Changing a minibinder against an aldo/keto reductase

The target is an aldo/keto reductase from Campylobacterales, possibly a single domain of it: MWCVESVSKLYKEGRIKAIGVSNFYADKLVDFCLNNTIKPAINQVECHPLYARFESQKIAKEYSVILQSWASFGKGSSDVLNNPILVQIAKTHHKSVTQVILRWLIQRGVVVIPKTTHKQRMIENIAVFDFALNEAEMSKIAQLDRGKSLFIDLNDPKSVQSMRNEFQDEDFL

The starting binder, our first baseline, is: SFLSPQDALAMVMMLDIDDDDTLDDIREKIEDLFELYAEEYIPEDERPEFFAEMAEIEEELRLFLFFQR

Modelled complex:
């Protein structure tokens, strides 16, 4: 039988996912945590070098919530994958741009799930634990942040309506 | 050490855990992943020490993945 202390420790560290919450912004995350009996352990958000989510991460940490990145590589956006800063850092470490992005997210404590069923792709994804980015490199990547989504313009009514149609009320995920 | 607890957690979070995976299924996925990492990145003569270090945190990793799926 699990002891209460072990479950509480895992929950506090964001290691237990009672309810997966997706695409919550900082204000919605606070409202969700205040209004629910079970705090989310992981908040799934768009997170990559051009939309780094530093404010969202700060808020999440106050509630013992870990961010999980989706679109970690910008869904193949050339602005991400061909970014000169990322390319140069990747060259310095003899790694790919995607491996640099994964390592950057991991060092920030952001969960990455670059899902694959292909063994070769998994080998590439785990090739991010044999090197580390220094403070200057971490800061250079952080400076790429544009502070807005590459995919969803929340100031565009068409984008908001498309998002509503895709996510039913039951789909708070 | 070979992997910090934070890096080990980040690595196993890359696994594809199905909703119907048992705790035993998850253990096998973790162990297969650590074997794959060791084959690629741990010198053969250091692998026993690597696996011993990973075994110390495997139960916490397994329980975390079970509840995070």
């Amino acid at each position: 039988m699990w002891c209460v202390e072990s479950v509480s420790k895992l929950y506090k560290e964001g290691r237990i996912k009672a309810i997966g919450v997706s695409n919550f912004y900082a204000d919605k995350l606070v409202d969700f945590c205040l209004n629910n009996t079970i705090k989310p352990a992981i908040n799934q958000v768009e997170c990559h070098p051009l939309y780094a989510r530093f404010e969202s991460q700060k808020i999440a940490k106050e509630y013992s919530v870990i961010l999980q990145s989706w679109a970690s590589f910008g869904k193949g956006s050339s602005d991400v994958l061909n970014n000169p800063i990322l390319v140069q850092i990747a060259k310095t470490h003899h790694k790919s741009v995607t491996q640099v992005i994964l390592r950057w997210l991991i060092q920030r404590g952001v969960v990455v799930i670059p899902k694959t069923t292909h063994k070769q792709r998994m080998i590439e994804n785990i090739a991010v634990f044999d090197f580390a980015l220094n403070e200057a490199e971490m800061s250079k990547i952080a400076q790429l942040d544009r502070g807005k989504s590459l995919f969803i313009d929340l100031n565009d009514p068409k984008s908001v309506q498309s998002m509503r149609n895709e996510f039913q009320d039951e789909d708070f995920l | 050490s070979f992997l910090s607890p934070q890096d080990a957690l980040a690595m196993v979070m890359m696994l594809d855990i199905d909703d119907d995976d048992t705790l035993d299924d998850i253990r096998e996925k973790i162990e297969d992943l650590f074997e794959l990492y060791a084959e690629e990145y741990i010198p053969e003569d250091e692998r026993p020490e690597f696996f011993a270090e990973m075994a110390e945190i495997e139960e916490e990793l397994r329980l975390f993945l079970f509840f995070q799926r």

Every structure and every effect on binding here is a computer prediction, not a measurement.

1. We begin with Asp7Lys + Ala10Ile + Glu60Arg. The binder's Asp7 forms a salt bridge with the target's Arg103 and touches Phe129, Ala10 sits against target Ile106 and Phe129, and Glu60 has no lasting contact. This variant is predicted to bind far worse than the baseline, and has no reliable pose. Lysine may repel the arginine and isoleucine may crowd a tight spot, but we cannot separate the effects.

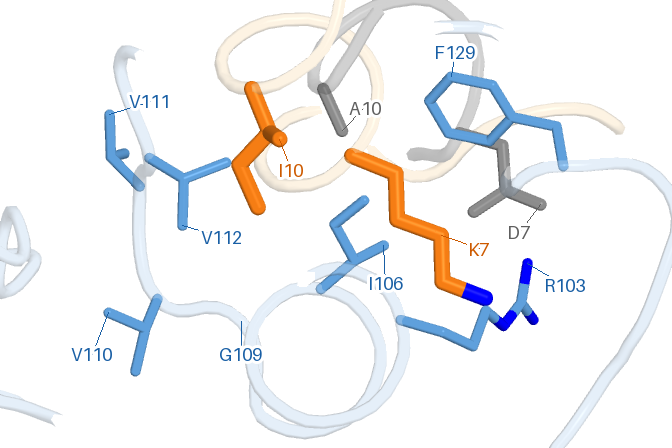
Ala10Ile and Asp7Lys near Arg103, Ile106 and Phe129, with old side chains gray, new ones orange and target residues blue. Dashes in these pictures mark polar contacts in a single prediction; a bond that most other predictions lack is treated as absent in the text.

2. Next is Met14Trp + Tyr37Ile + Glu40Gln. Met14 rests on the target's Pro114, Asn125 and Phe129, Tyr37 on its Ile126 and Phe129, and Glu40 on its Ile123. With these changes, we expect the baseline to remain much the better binder. No dependable placement emerges, perhaps because two residues bordering target Phe129 change shape at once.

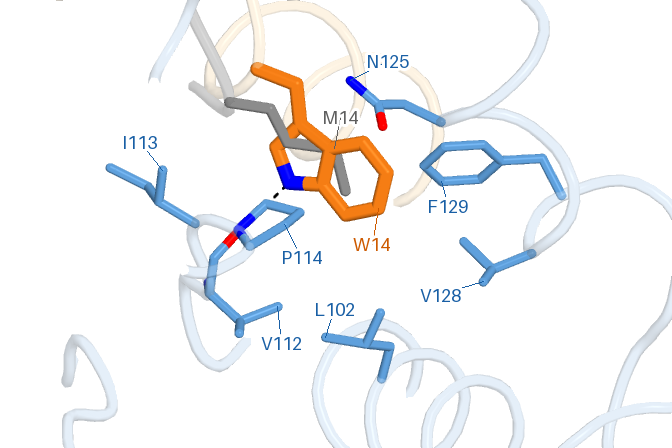
Met14Trp beside the target's Pro114, Asn125 and Phe129.

3. Leu36Asp replaces a second-helix leucine lying against the target's Ile123 and Ile126. The predicted verdict is a loss. Aspartate only grazes target Lys119, while the binder's Leu3 and Glu40 lose their contacts. A short, charged side chain is probably a poor cover for two greasy isoleucines.

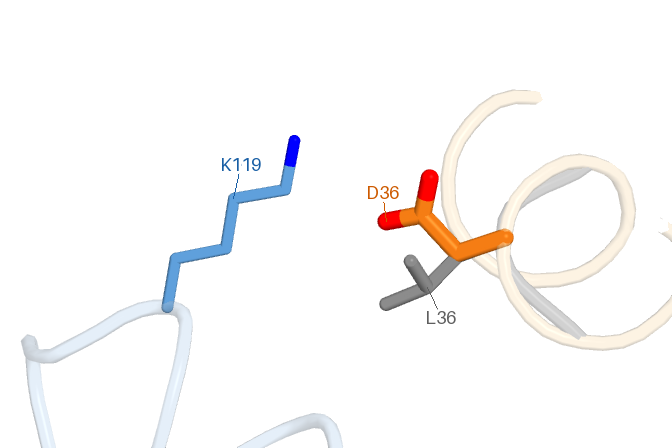
Leu36Asp near target Lys119, with the old binder laid onto the new pose.

4. Asp45Ser + Glu60Pro + Phe67Tyr alters three third-helix residues, none in steady contact with the target. It leaves the modelled hold about as it was, so we keep the baseline. The binder shifts, with Pro60 meeting target Val7, Tyr67 brushing target Lys39 and Ser45 making no regular contact. This helix seems tolerant, even of a proline, which usually disrupts helices.

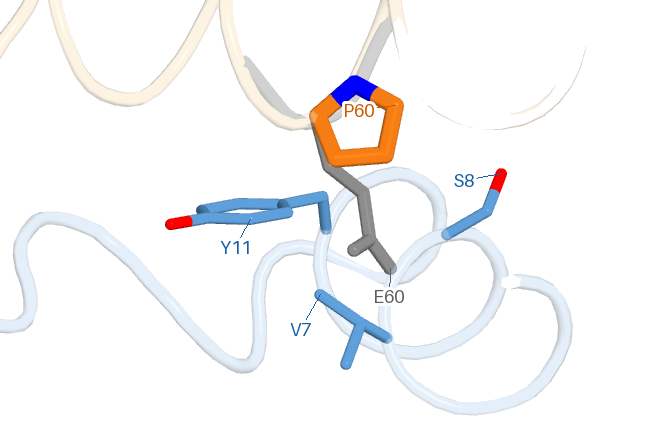
Glu60Pro near target Val7, Ser8 and Tyr11, with the old binder laid onto the new pose.

5. Tyr37Arg removes a ring that covers the target's Ile126 and Phe129. The prediction is a probable impairment. Arginine still touches Ile126 and hydrogen-bonds to its backbone, and the binder's Met11 and Tyr41 reach that residue too, but position 37 loses Phe129. The new bond apparently does not repay the lost aromatic packing.

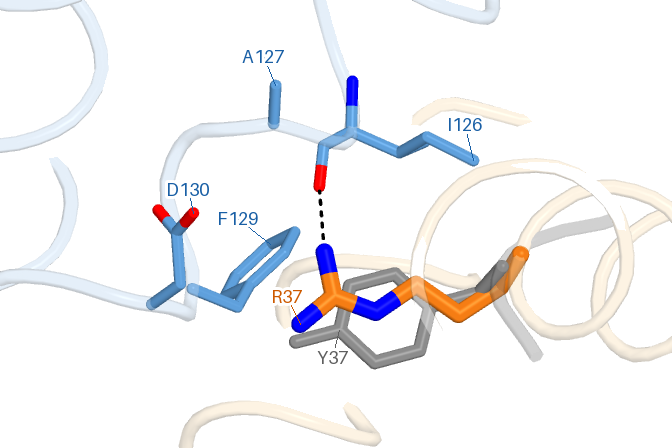
Tyr37Arg beside the target's Ile126 and Phe129.

6. Phe67Met changes a residue near the binder's end with no stable target partner. It seems neutral for predicted binding, and is not kept. Methionine reaches the target's Cys33 and Lys39 and the binder's Met14 picks up target Met122, while Gln68 leaves target Ile42. These exchanges may simply cancel.

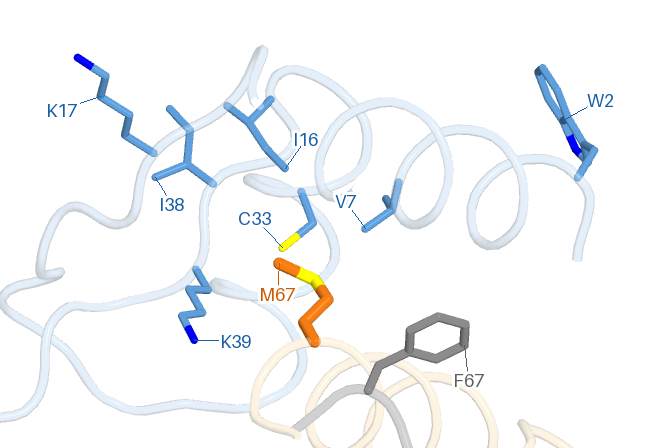
Phe67Met with target residues including Cys33 and Lys39.

7. Now take Gln6Tyr + Asp16Tyr + Leu33Phe. Gln6 hydrogen-bonds to the backbone of target Ile106, Asp16 skims target Lys115, and Leu33 lies on target Met122 and Ile126. The variant is predicted to fall far short of the baseline, and its pose is uncertain. Three new rings may be too much bulk, and the glutamine's bonding group is gone, but no single change can be blamed.

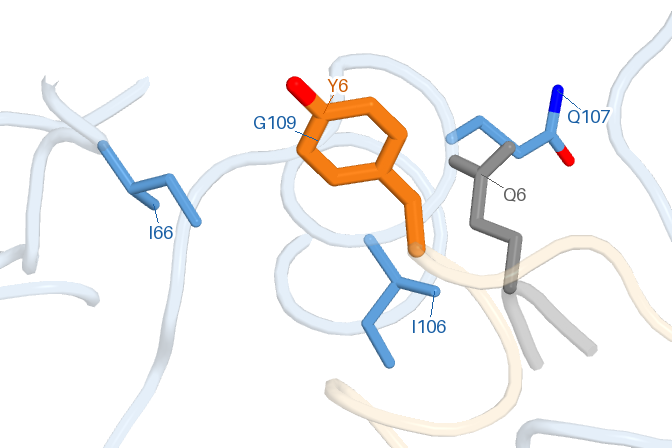
Gln6Tyr near the target's Ile106, Gln107 and Gly109.

8. In Leu3Tyr + Met11Gln + Met13Asn, the outgoing Leu3 and Met11 both touch the target's Phe129, and Met13 touches its Val111. If these changes go ahead, the baseline should be the stronger binder by a wide predicted margin. The variant finds no convincing position. All three replacements are more polar, which plausibly spoils a hydrophobic face.

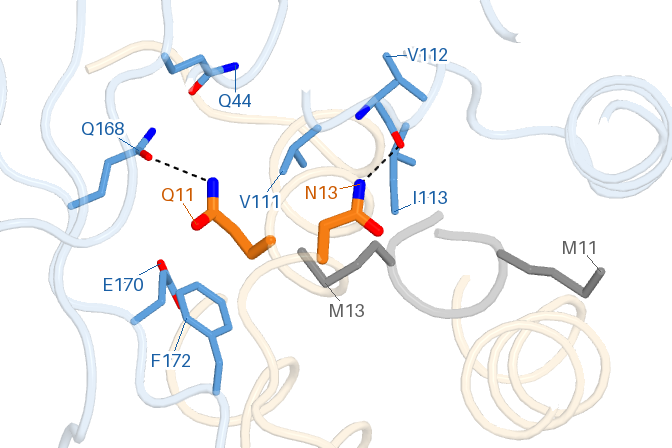
Met13Asn and Met11Gln with target residues including Val111, Val112 and Ile113.

9. Leu33Trp + Tyr37Glu + Phe67Met replaces Leu33, on target Met122 and Ile126, Tyr37, on target Ile126 and Phe129, and the loosely placed Phe67. The computed verdict is a large loss, with no trustworthy pose. Phe67Met was neutral alone, so suspicion falls on the added bulk at 33 and the charge at 37, both beside target Ile126.

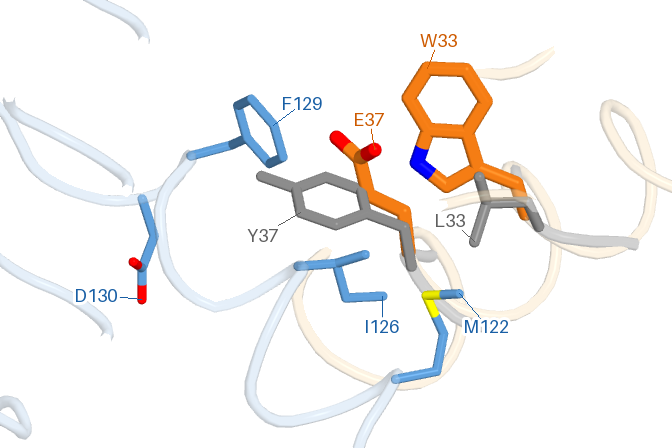
Leu33Trp and Tyr37Glu near target Met122, Ile126 and Phe129, with the variant laid onto the earlier design's pose.

10. Met14Gln puts an amide where methionine meets the target's Pro114, Asn125 and Phe129. It tightens the predicted hold and becomes the baseline. Gln14 lies against target Ile113, Met122 and Asn125, hydrogen-bonds to Asn125, and forms a backbone-to-backbone bond with Thr116. Nearby, the binder's Met13 gains a backbone bond to target Lys115, Asp16 reaches target Thr117, and Met11 reaches target Ile126. The added polar bonds likely outweigh the packing lost by binder residues 33, 40 and 41.

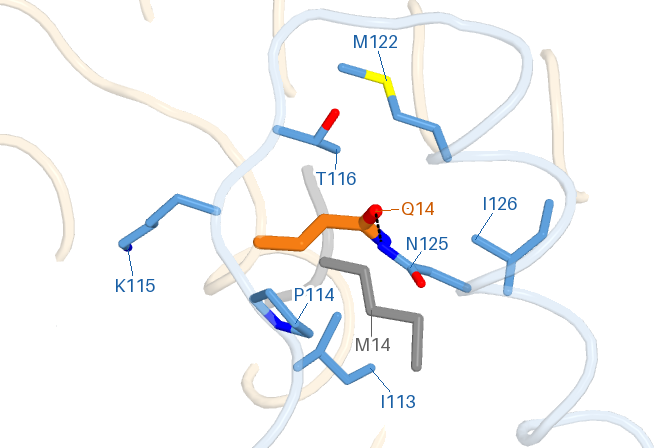
Met14Gln among the target's Ile113, Thr116, Met122 and Asn125.

11. We turn to Tyr41Phe + Ile57Leu + Gln68His. Tyr41 now touches the target's Ile126 and Asp130, Ile57 has no steady partner, and Gln68 grazes target Lys39 and Ile42. The model points to a probable impairment. Phe41 keeps both contacts and adds target Ala127, His68 rests on target Pro40 and Ile42 and bonds to the Pro40 backbone, and Leu57 stays free. These contacts do not explain the decline.

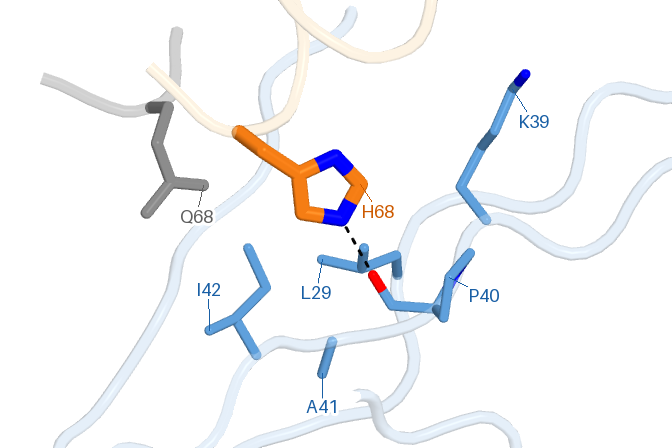
Gln68His beside the target's Pro40 and Ile42.

12. Gln14Met + Phe66Tyr + Phe67Leu replaces the glutamine bonded to target Asn125 and Thr116, along with Phe66, which has no regular contact, and Phe67, which brushes target Lys39. The combination seems to hurt predicted binding. In a shifted pose, Met14 returns to target Pro114 and Phe129, and Leu67 finds target Tyr11 and Ile19. The hydrogen bonds from binder residues 13 and 14 disappear, possibly without enough compensation.

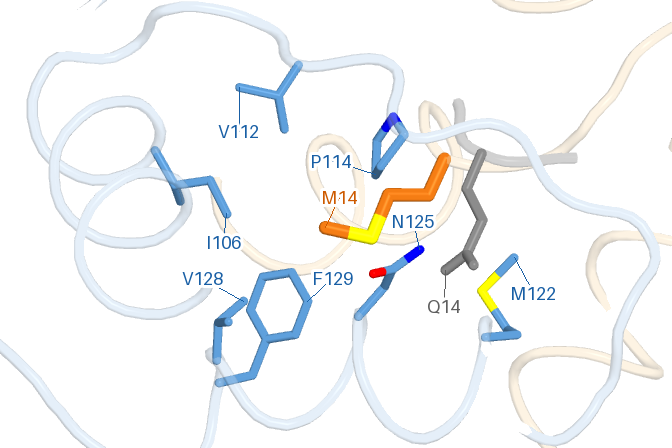
Gln14Met among the target's Pro114, Met122, Asn125 and Phe129.

13. Asp16Glu lengthens a binder loop residue that rests on target Thr117. The variant is predicted to match the baseline, which we retain. The pose moves, but glutamate keeps the same charge and the same partner, so the extra length appears to matter little.

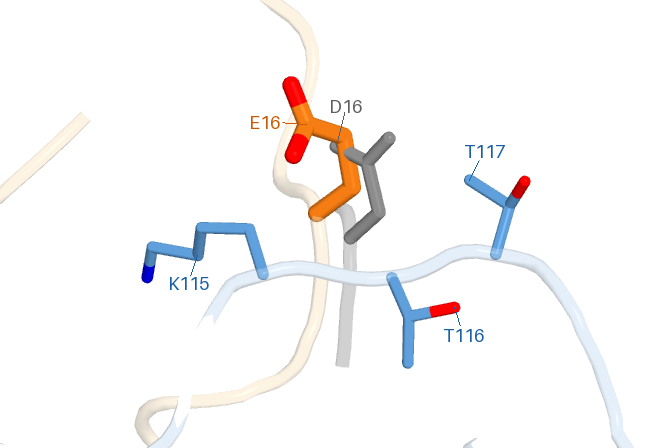
Asp16Glu beside the target's Lys115, Thr116 and Thr117.

14. Gln14Met + Glu40Asn + Leu61Arg swaps the glutamine bonded to target Asn125 and Thr116, plus two residues currently without steady contacts. With this set, we expect the baseline to stay the better binder. The binder moves, Met14 settles on target Val112, Pro114 and Phe129, Asn40 skims target Ile123, and Arg61 finds no partner. New contacts from the binder's Phe64 and Phe67 may not make up for those lost at 11, 13 and 16 and the missing Gln14 bonds.

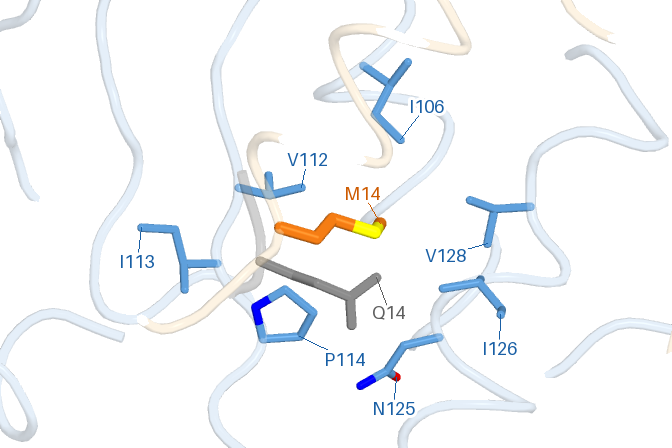
Gln14Met near target Val112, Pro114 and Asn125, with the old binder laid onto the new pose.

15. Consider Gln14Met + Tyr41Phe + Glu60Pro. Gln14 bonds to target Asn125 and Thr116, Tyr41 touches target Ile126 and Asp130, and Glu60 has no lasting contact. The predicted verdict is a gain, and this is our new baseline. The pose shifts, Met14 covers target Pro114, Asn125 and Phe129, Phe41 adds target Ala127, and Pro60 stays free. The binder's Leu33 and Glu40 regain target Ile126 and Ile123, which may offset the lost hydrogen bonds. Each change has already appeared in a losing or neutral variant, so the benefit seems to depend on the combination.

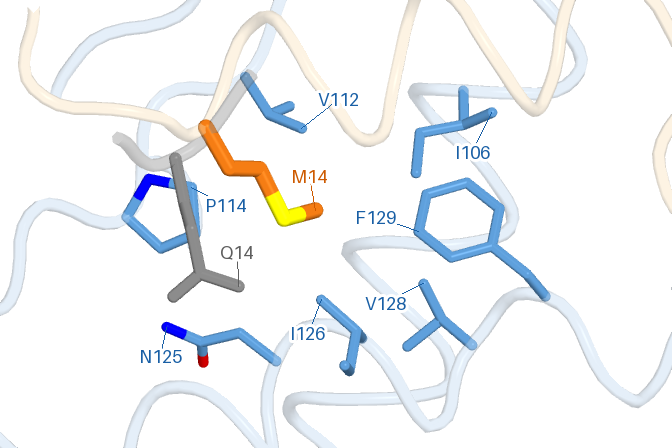
Gln14Met among the target's Pro114, Asn125 and Phe129.

16. Asp7Tyr replaces the aspartate that pairs with target Arg103 and touches Phe129. It leaves the modelled hold looser. Tyrosine hydrogen-bonds to Arg103 and lies against it, Ile106 and Phe129. As the pose shifts, the first helix gains contacts, while the binder's Phe67 loses a backbone bond to target Lys39. The charge pair is probably worth more here than the extra packing.

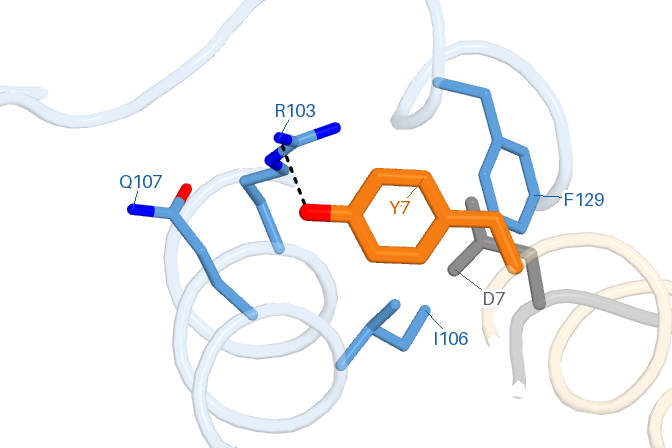
Asp7Tyr beside the target's Arg103, Ile106 and Phe129.

17. Leu63Phe enlarges a third-helix residue that only grazes target Val7. The prediction is a probable wash, and the baseline stands. The ring finds no steady partner, and Phe67's backbone bond to target Lys39 is lost, suggesting that neither light contact matters much in this pose.

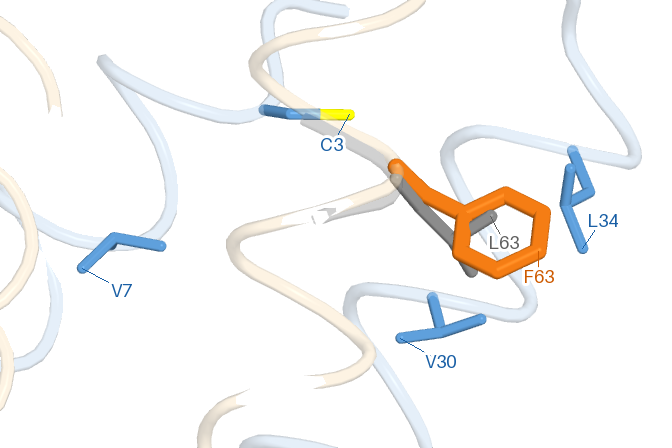
Leu63Phe with the target's Cys3, Val7, Val30 and Leu34.

18. In Leu9Phe + Leu15Val + Glu40Asn, the outgoing Leu9 touches target Tyr25, Leu15 has no regular contact, and Glu40 touches target Ile123. The set seems to help predicted binding, and we carry it forward. In a shifted pose, Phe9 lies against the target's Trp2, Cys3 and Val7, Val15 brushes its Ile113, and Asn40 keeps Ile123. The binder's Met14 trades target Asn125 for Val112, and Asp16 reaches target Ile113 and Lys115. The ring's hydrophobic fit is a plausible reason, though no variant isolates it.

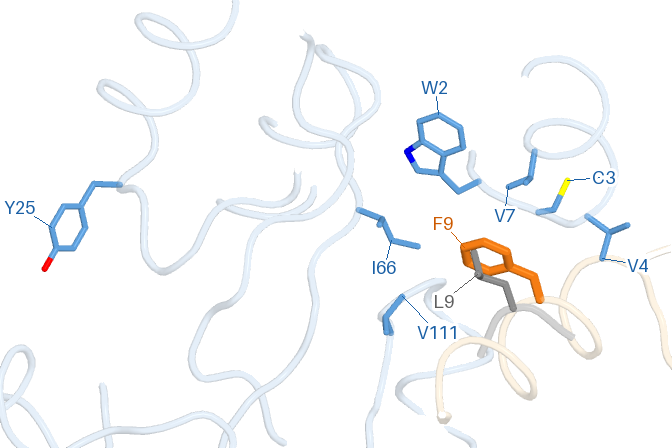
Leu9Phe near the target's Trp2, Cys3, Val7 and Tyr25.

Variant 18 is the best design overall, with a confidently modelled interface and far better predicted binding than the start. It carries Leu9Phe + Leu15Val + Glu40Asn + Tyr41Phe + Glu60Pro, and its sequence is: SFLSPQDAFAMVMMVDIDDDDTLDDIREKIEDLFELYAENFIPEDERPEFFAEMAEIEEPLRLFLFFQR

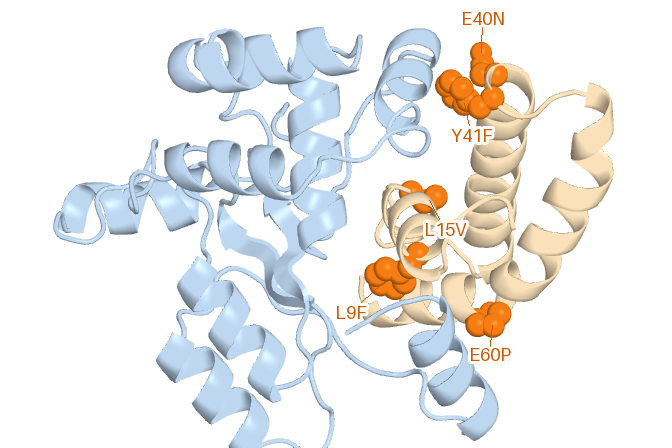
The final complex, with the target pale blue, the binder pale orange and side chains that differ from the start as orange spheres.

So what does this target want? The predictions favor hydrophobic cover for its Phe129 and Ile126 and their neighbors. The binder's first helix and the residues just before it supply Leu3, a small Ala10, Met11 and Met13, and its second helix supplies Leu33, Leu36, Tyr37 and Phe41. Single changes support leucine at 36 and an aromatic ring at 37, while the other assignments rest on contacts and grouped changes. Among polar contacts, the predictions favor an acid at binder position 7 facing target Arg103, and the best design keeps Gln6 bonded to the backbone of target Ile106. Position 14 can use glutamine for hydrogen bonds or methionine for packing, depending on the rest of the binder.

The favored design also covers the target's Trp2, Val7, Tyr11 and Ile16, using Phe9 and third-helix residues such as Pro60, Leu63 and Phe64, although changes at 63 and 67 alone made little difference in earlier poses. The predictions argue against charge at binder positions 36 and 37, losing the acid at 7, and making several core positions bulkier or more polar at once. They also warn that more contacts need not mean better binding.